The target was a maltose acetyltransferase domain-containing protein from Eubacteriales, and the sequence used may be one domain of it. The site combined a helical surface of charged and aliphatic side chains with neighboring loops and polar strand residues.

Target sequence: MNTLDIMKHPAAYVSGYENTPTEEQNRAKQLCWEYNRTAPNEQEKRRSILQTLLGTCSPMTGIEPDFHCDYGFNIHTHGLAVINYNCVILDTSPVNIDVSR

The starting binder was an antibody Fv: VH: EVQLQESGPSLVKPSQTLSLTCSVTGDSIKYNRESWIRKFPGNKLEYMGYIEFTGYTNYHPSLKSRISITRDTSKNQHYLQLSSVTTEDTATYYCANLKQFYWGEGTLVTVSA VL: DIVLTQSPATLSVTPGDSVSLSCRASQSVYDDVHWYQQKSHESPRLLIKYASTLNSGIPSRFSGSGSGTDFTLSINSVETEDFGMYFCQQTYSKPFTFGGGTKLEIK

Predicted structure:
Amino acid sequence: MNTLDIMKHPAAYVSGYENTPTEEQNRAKQLCWEYNRTAPNEQEKRRSILQTLLGTCSPMTGIEPDFHCDYGFNIHTHGLAVINYNCVILDTSPVNIDVSR
Amino acid sequence: EVQLQESGPSLVKPSQTLSLTCSVTGDSIKYNRESWIRKFPGNKLEYMGYIEFTGYTNYHPSLKSRISITRDTSKNQHYLQLSSVTTEDTATYYCANLKQFYWGEGTLVTVSA
Amino acid sequence: DIVLTQSPATLSVTPGDSVSLSCRASQSVYDDVHWYQQKSHESPRLLIKYASTLNSGIPSRFSGSGSGTDFTLSINSVETEDFGMYFCQQTYSKPFTFGGGTKLEIK
């Protein structure tokens, strides 16, 4: 494993120690695991999981499995956002994705 | 069509725990985030917190010590508990899905001695 | 916390007037702002999502604009059913927050 060390994230420290980095990371792992096991025809399920995982999920967001991220809540998609196969986003700080800006 | 309905007592005494149920019907969105919002007298809205289908919760910092949101997926319900209430907790309480923009009808809870 | 400041607090108009309601965020929320209408004894009704997208079933006299910190809800030719409270909401950063509201009332 290269430098993808999942270090203590400032957002996981937001209200003292109430949410540890591990809980936030495990959340993202579970949601990505669910997403990556969806069939291509399960579009409603895919949309619901992305809406839960991402901090902002625009109506025109598409992500091709497999997808992985550190937290999800720091990933914001705006307008038409297309993320192709096998993308990994290390969202240790906010990531804003906007094709139509 | 998704519908949300709040239920629970409309009157709670100070220092008690306010407990509400949100029942979700219609096309089920099993992989969602379920939220609670309240509206105070004077029309101020406060986002209280949410629970995700995985069990992950996030609460407004001002309520963190008093709030619990739980879920029973087999009943398609989620629950709000707010402990140690005062008259300042008098509000209309809503359950909602703010990612898909579904709101319940709301239920007025009065905290009075 | 991101503070949303709505102005004016009250707007008195005659049916047929065109109006604009302001919502200002204390820091950038990109386009992650939504507008609701709430009439007495009803739950909030979504009008505009993501700053400018008209929600299905909402009359075209409603429109939204803005990004970043400054957002506007516009009503072209107010109708009698439009009177009530209007709220903006941001869902960019936790905790999610609402504006204080604008009351649209008949003059």
């Amino acid at each position: 494993m290269n430098t993808l060390d999942i270090m203590k994230h400032p957002a996981a420290y937001v209200s003292g120690y109430e949410n540890t980095p591990t809980e936030e990371q495990n959340r993202a792992k579970q949601l990505c695991w669910e997403y990556n096991r969806t069939a291509p025809n399960e579009q409603e399920k895919r949309r619901s999981i992305l809406q839960t995982l991402l901090g902002t999920c625009s109506p025109m967001t598409g992500i091709e499995p497999d997808f992985h991220c550190d937290y999800g809540f720091n990933i914001h998609t705006h307008g038409l956002a297309v993320i192709n196969y096998n993308c990994v986003i290390l969202d240790t700080s906010p990531v804003n994705i906007d094709v139509s800006r | 069509e998704v519908q949300l309905q709040e239920s629970g007592p409309s009157l709670v005494k100070p220092s008690q725990t306010l407990s509400l149920t949100c029942s979700v019907t219609g096309d089920s969105i099993k992989y969602n985030r379920e939220s609670w919002i309240r509206k105070f007298p004077g029309n101020k809205l406060e986002y209280m917190g949410y629970i995700e289908f995985t069990g992950y919760t996030n609460y407004h910092p001002s309520l963190k010590s008093r709030i619990s949101i739980t879920r029973d997926t087999s009943k398609n319900q989620h629950y709000l508990q707010l402990s140690s209430v005062t008259t300042e907790d008098t509000a209309t309480y809503y359950c909602a899905n703010l990612k898909q923009f579904y709101w319940g009808e709301g239920t007025l809870v009065t905290v009075s001695a | 916390d991101i503070v949303l400041t709505q102005s004016p607090a009250t707007l008195s108009v005659t049916p047929g007037d065109s109006v604009s309601l302001s919502c200002r965020a204390s820091q950038s929320v990109y386009d992650d702002v939504h507008w609701y209408q709430q009439k007495s004894h009803e739950s909030p009704r979504l009008l505009i999502k993501y700053a400018s997208t008209l929600n299905s079933g909402i009359p075209s006299r409603f429109s939204g604009s803005g990004s970043g910190t400054d957002f506007t809800l516009s009503i072209n030719s107010v109708e009698t059913e439009d009177f009530g409270m209007y709220f903006c909401q941001q869902t960019y950063s936790k905790p999610f927050t609402f504006g204080g509201g604008t009351k649209l009332e008949i003059k």

All structures and outcomes here were computed, so better and worse reflect predictions about the interface and not measured affinities. Numbering is sequential along each chain. Binder residues are marked heavy or light, and unmarked residues belong to the target. Each round mutated the current lead, initially the starting design.

Round 1 tried heavy E52F/Y56K in CDR-H2. Heavy E52 had formed a salt bridge with R27 and rested against T52, while heavy Y56 had lain across E23, E24 and R27, hydrogen bonding to E24. The variant underperformed the start badly in silico and could not be placed reliably on the target. Removing an acid and adding a lysine beside the positive R27 was a plausible cause, though there were no dependable contacts to confirm it.

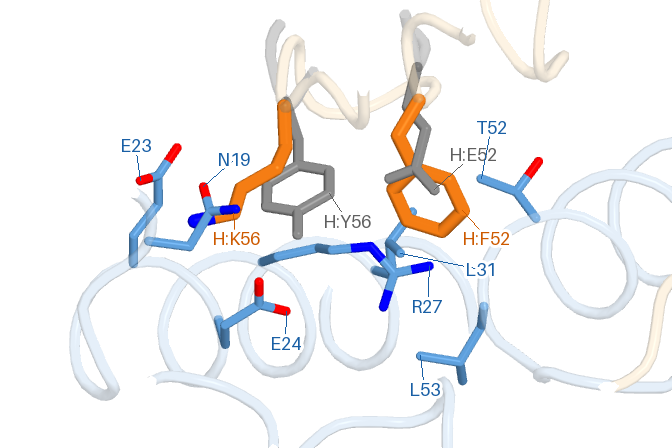
Heavy E52F/Y56K laid onto the earlier design's pose near E24, R27 and T52, with old side chains gray, new ones orange and target residues blue. The close-ups each come from a single predicted structure, whose polar contacts are dashed; the text follows the consensus of the predictions, so the two can differ.

Round 2 made heavy F53Y/Y56F. Heavy F53 had touched L31 and T52, and heavy Y56 had offered its hydroxyl to E24. This pair outperformed the start in silico and became the current lead. Heavy Y53 kept both contacts and added a hydrogen bond to E34, while heavy F56 covered N19, E23, E24 and R27. Nearby heavy residues gained contacts with G16, E18 and N19, although heavy Y31 and heavy T54 lost some on the helices. Broader engagement of the target loop may have helped, but neither mutation could be credited alone.

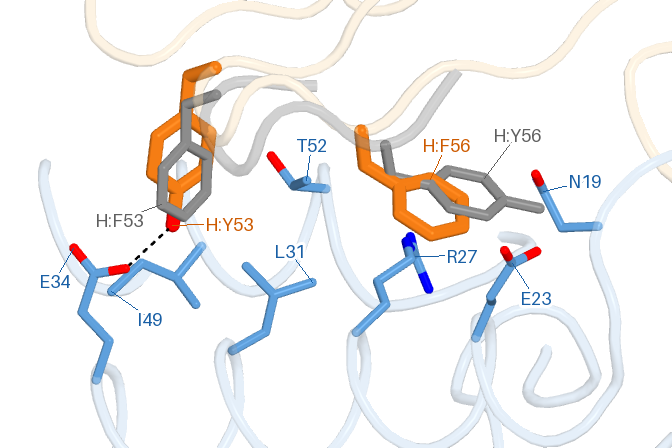
Heavy F53Y/Y56F with target N19, R27, L31 and E34.

In round 3, heavy E52D/Y53M shortened the acid paired with R27 and replaced the ring that met L31, E34 and T52. It underperformed the current lead by a wide margin in silico. Heavy D52 retained the salt bridge but no longer packed against R27, and heavy M53 touched L31, I49 and T52 without reaching E34. Charge alone seemed insufficient, with side-chain reach, the aromatic ring or both also mattering.

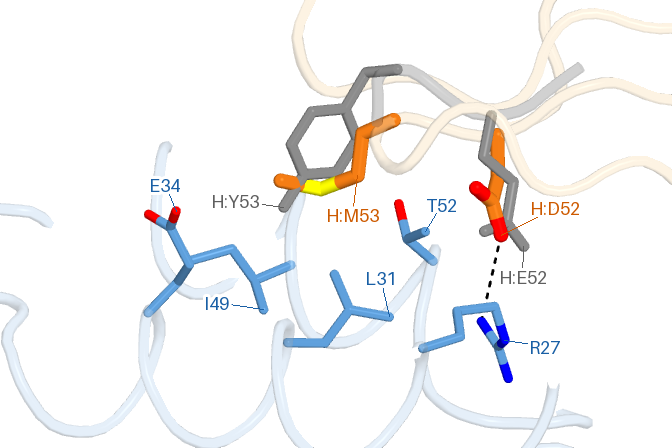
Heavy E52D/Y53M among target R27, L31, E34 and T52.

Round 4 combined heavy F56Y with light K94R. The phenylalanine had spanned N19, E23, E24 and R27, and the CDR-L3 lysine had leaned on Y17. Performance in silico was about level, so the current lead stayed. Heavy Y56 hydrogen bonded to E24 but covered only E24 and R27, while light R94 made a salt bridge to E24 and touched F73. New polar contacts may have offset the reduced packing.

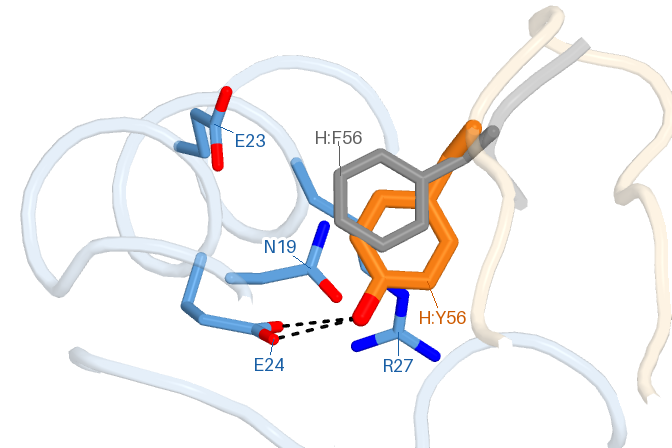
Heavy F56Y beside target N19, E23, E24 and R27.

Round 5 paired heavy F56N with light Y92W, altering the ring over E24 and R27 and the CDR-L3 tyrosine that touched H76 and hydrogen bonded to N96. In silico, the result underperformed severely. No trustworthy binding arrangement emerged, so contacts could not explain it. Losing a broad ring at one position or adding bulk at the other might have been responsible.

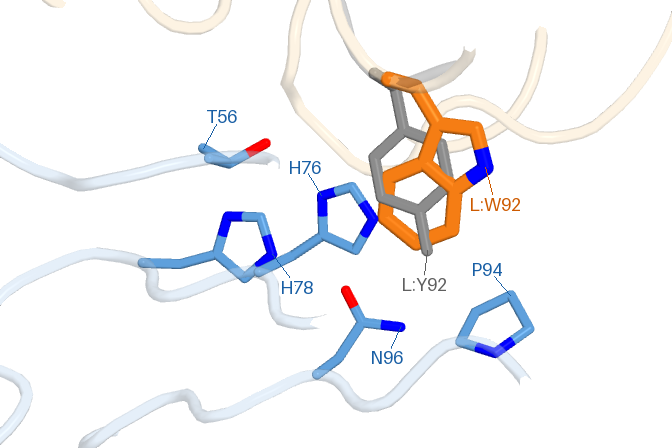
Light Y92W near target H76, P94 and N96.

Round 6 introduced light D32H/Y92Q. Light D32, in CDR-L1, had hydrogen bonded to T56, and light Y92 had engaged H76 and N96. The variant greatly underperformed in silico. Both new side chains hydrogen bonded to H76, and the histidine also bonded to T56, but the glutamine missed N96 and heavy F56 lost N19 and E23. The extra hydrogen bonds apparently could not replace the acid, the ring or both.

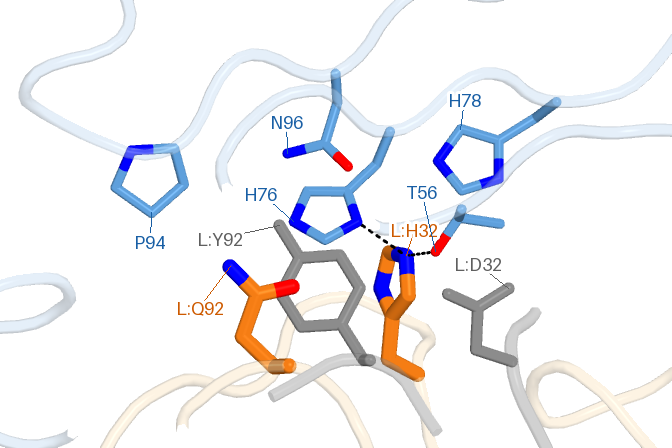
Light D32H/Y92Q with target T56, H76 and N96.

Round 7 tested heavy Y53R/T57N, where the tyrosine had contacted L31, E34 and T52 and the threonine's backbone had bonded to N19. It underperformed the current lead in silico. Heavy R53 formed a salt bridge with E34 and a hydrogen bond with S48, whereas heavy N57 only grazed N19. A flexible, charged side chain may have suited this partly hydrophobic patch less than a ring, or the lost backbone bond may have been the cost.

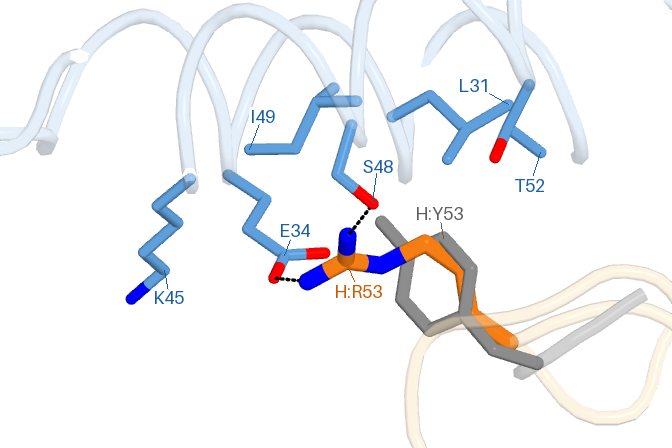
Heavy Y53R among target L31, E34, S48 and T52.

In round 8, light D32M/Y92L put hydrophobic side chains in place of those hydrogen bonding to T56 and N96. This underperformed heavily in silico. Light M32 lay against H76 and H78, and light L92 against H76 and P94. Both hydrogen bonds vanished, as did the one from light D31 to H78, suggesting that nonpolar contact was a poor substitute on this polar surface.

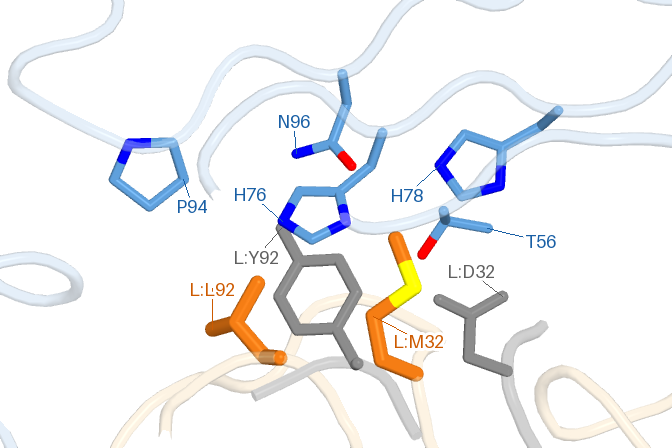
Light D32M/Y92L near target T56, H76, H78 and N96.

Round 9 joined heavy Y59D, at a residue resting on E18, to light D32K, which reversed the charge beside T56. The combination underperformed sharply in silico. Heavy D59 made a backbone hydrogen bond to E18, light K32 bonded to H78 instead of T56, and light Y92 lost N96. The long lysine may have disturbed the light-chain contacts, and an acid near E18 may also have been unfavorable.

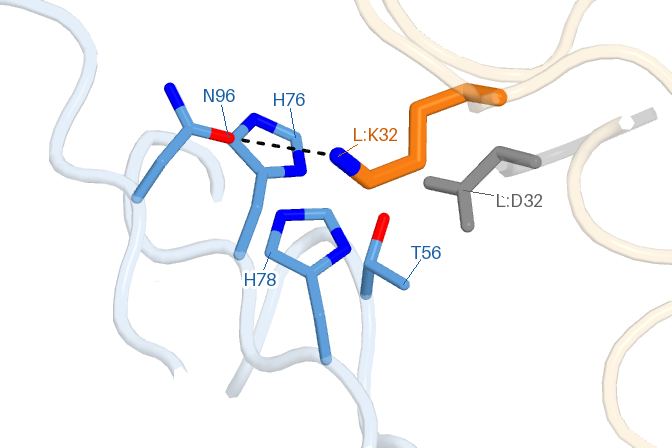
Light D32K with target T56, H76, H78 and N96.

Round 10 brought together heavy T54I and light Y30F. Heavy T54 had only brushed L31, while light Y30 had touched H78 and hydrogen bonded to N96. The pair outperformed the current lead in silico and was carried forward. Heavy I54 packed against Q30, and light F30 still met H78 and N96 without a hydroxyl. Heavy Y31 gained E34 and I49, although heavy Y53 lost T52. A better fit against the helices was a possible reason, but the two contributions were not separated.

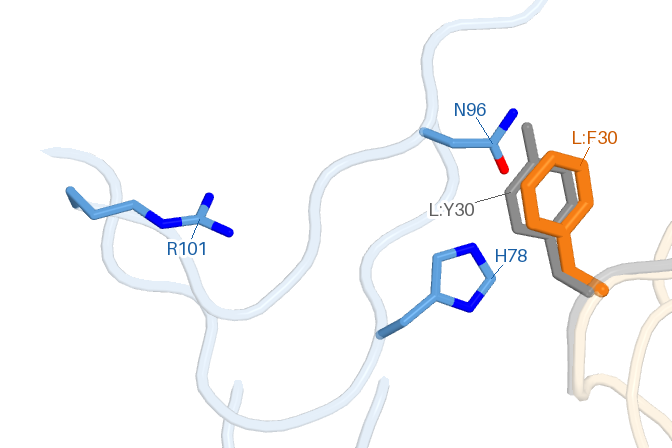
Light Y30F beside target H78, N96 and R101.

Round 11 tried heavy R33K with light Y50L. The CDR-H1 arginine had sat near the like-charged R27, and the CDR-L2 tyrosine had covered P59 while bonding to the C57 backbone. In silico it underperformed by a large margin. Heavy K33 gained a bond to the T52 backbone but remained close to R27, light L50 scarcely reached P59, and heavy Y31 lost its bonds to E34 and K45. The change seemed to sacrifice contacts without relieving any repulsion.

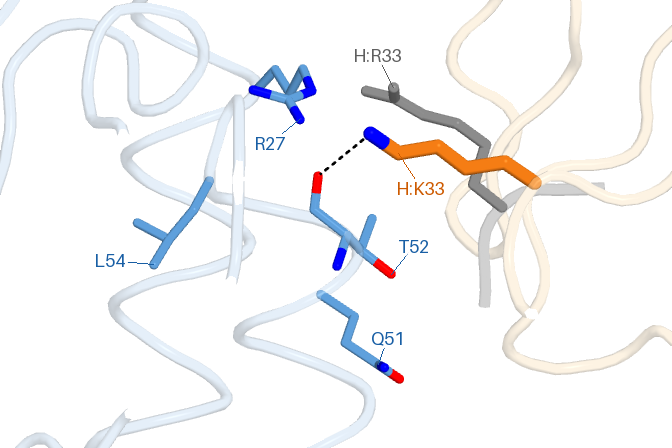
Heavy R33K near target R27, Q51 and T52.

Round 12 combined heavy F56Y with light Y92R, changing the ring across N19, E23, E24 and R27 and the ring at H76 and N96. The variant underperformed in silico. Heavy Y56 hydrogen bonded to N19 and E24 but packed only against R27. Light R92 bonded to H76 and N96, while light F30 lost H78. Added hydrogen bonds apparently did not repay the loss of aromatic packing.

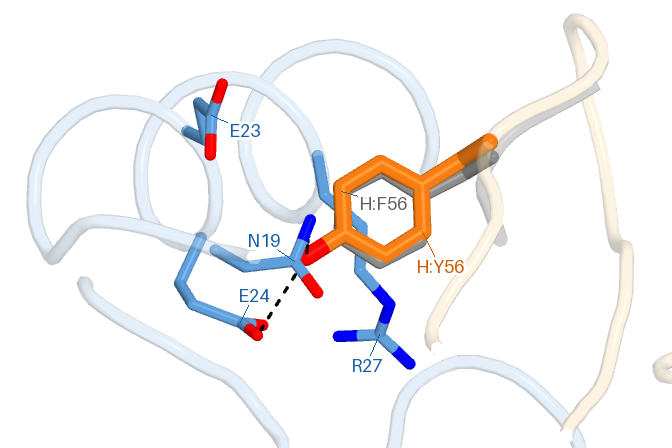
Heavy F56Y with target N19, E23, E24 and R27.

Round 13 made light K94R/P95L in CDR-L3. In the current lead, light K94 had a salt bridge with E24 and light P95 had only marginal contact with S15. The variant outperformed it in silico and took its place. Light R94 kept the salt bridge, packed against Y17 and F73 and made a backbone hydrogen bond to Y17, while light L95 also met Y17. This added contact probably outweighed the arginine's proximity to R27 and the lost bond from heavy Y31 to K45. Light K94R had brought no net gain alongside heavy F56Y, so it could not be credited alone.

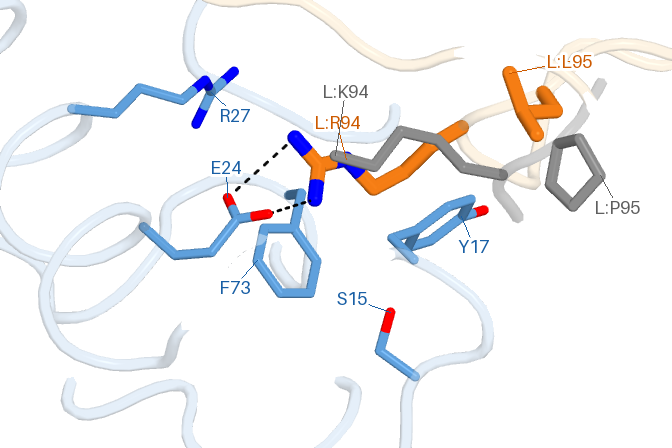
Light K94R/P95L among target Y17, E24, R27 and F73.

Round 14 exchanged aromatics through heavy Y31F and light Y50W. Heavy Y31 had touched E34, K45 and I49 and hydrogen bonded to E34, and light Y50 had engaged C57 and P59. The result roughly matched the current lead in silico and was not adopted. Heavy F31 kept its packing and its backbone bond to T52, while light W50 spread from T56 to P59. Wider ring contact may have balanced the two lost hydrogen bonds, or those bonds may have mattered little.

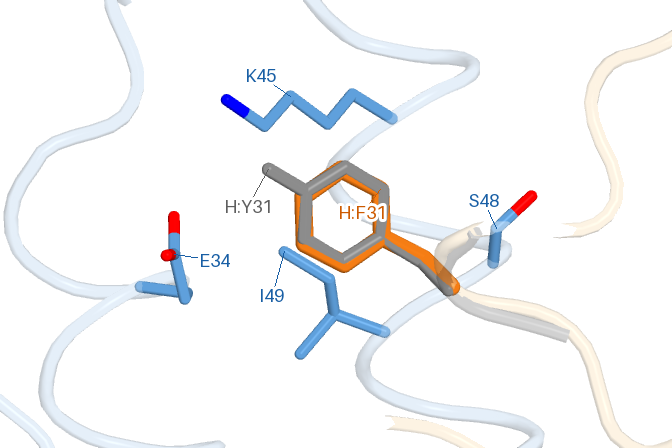
Heavy Y31F beside target E34, K45 and I49.

In round 15, heavy F56L and light Y92Q replaced the ring spanning N19, E23, E24 and R27 and the tyrosine linking H76 and N96. Together they underperformed in silico. Heavy L56 retained only N19 and R27, and light Q92 only H76. The smaller side chains probably covered too little of these surfaces, even though heavy I54 gained contact with R27.

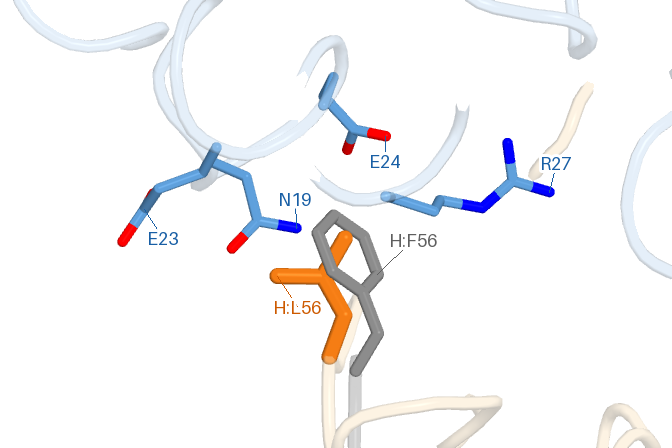
Heavy F56L near target N19, E23, E24 and R27.

Round 16 tested heavy Y53S with light D32T. The tyrosine had lain against Q30, L31 and E34, and the aspartate had hydrogen bonded to T56. This design underperformed the current lead in silico. Heavy S53 hardly reached L31 and T52, light T32 touched T56 without bonding to it, and heavy Y31 lost E34. Either the missing ring or the missing hydrogen bond could have outweighed the contacts gained elsewhere.

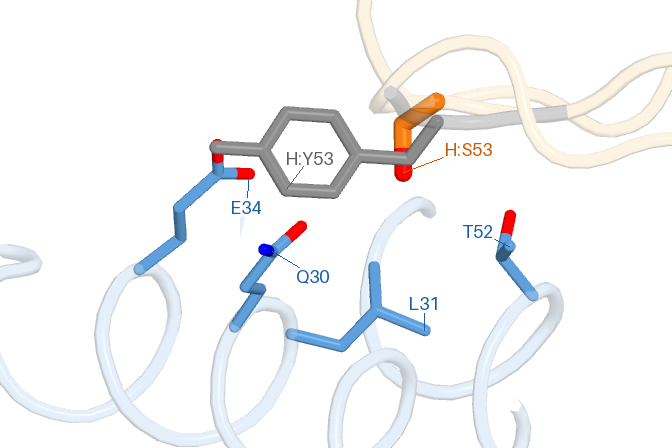
Heavy Y53S with target Q30, L31, E34 and T52.

Round 17 introduced light Y92W/L95E, at residues that had contacted H76 and N96, and Y17, respectively. In silico, the pair underperformed. Light W92 preserved both contacts and added P94, but light E95 found no stable partner. Losing hydrophobic contact with Y17 was a likely cost, although the tryptophan, also present in round 5, could have contributed.

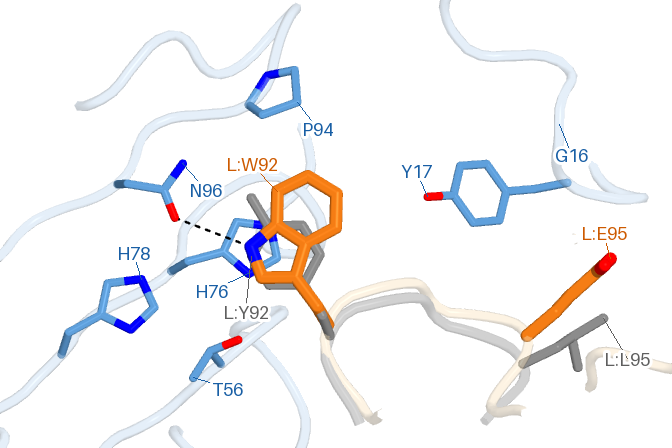
Light Y92W/L95E among target Y17, H76, P94 and N96.

Round 18 paired heavy Y53F with light Y50R, replacing tyrosines that had hydrogen bonded to E34 and the C57 backbone, respectively. The outcome in silico was essentially unchanged, and the current lead stayed. Heavy F53 still covered Q30, L31 and E34, and light R50 rested on P59. Both hydrogen bonds were gone, which suggested that packing mattered more at these positions.

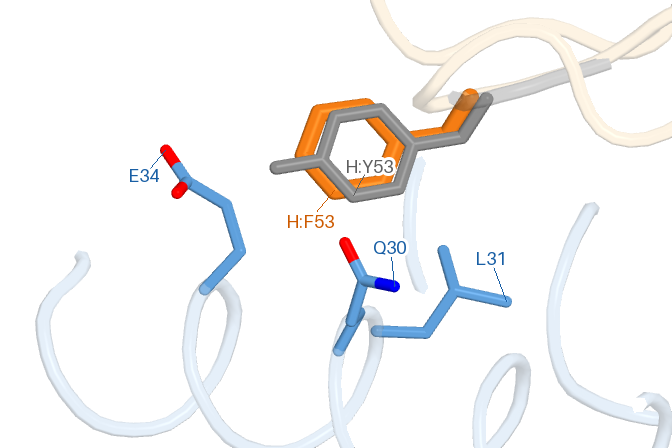
Heavy Y53F beside target Q30, L31 and E34.

The best design was the one from round 13, carrying heavy F53Y/T54I/Y56F and light Y30F/K94R/P95L. It far outperformed the start in silico, and its interface was predicted with confidence.

Final sequences: VH: EVQLQESGPSLVKPSQTLSLTCSVTGDSIKYNRESWIRKFPGNKLEYMGYIEYIGFTNYHPSLKSRISITRDTSKNQHYLQLSSVTTEDTATYYCANLKQFYWGEGTLVTVSA VL: DIVLTQSPATLSVTPGDSVSLSCRASQSVFDDVHWYQQKSHESPRLLIKYASTLNSGIPSRFSGSGSGTDFTLSINSVETEDFGMYFCQQTYSRLFTFGGGTKLEIK

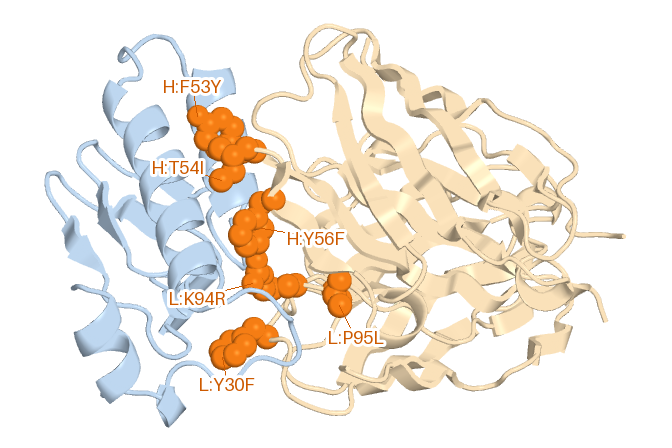
The whole final complex, with the target pale blue, the binder pale orange and side chains that differ from the start as orange spheres.

On the helical surface, the predictions favored glutamate at heavy 52 against R27, flanked by rings: tyrosine or phenylalanine at heavy 53 over Q30, L31 and E34, and phenylalanine at heavy 56 over N19, E23, E24 and R27. Isoleucine at heavy 54 and an aromatic at heavy 31 completed that face. Heavy K99 and heavy Q100 made hydrogen bonds around Q51 but were never varied.

On the light chain, the predictions favored aspartate at light 32 for T56, tyrosine at light 92 for H76 and N96, and phenylalanine at light 30 for H78 and N96. Arginine at light 94 and leucine at light 95 together engaged Y17, E24 and F73. Light 50 appeared to accept large side chains that still reached P59.

Because every mutation came in a pair, these preferences remained inferences. The predictions argued against replacing heavy E52, light D32 or light Y92, putting nonaromatic residues at heavy 53 or heavy 56, placing an acid at light 95, and giving up broad ring contact merely to add hydrogen bonds.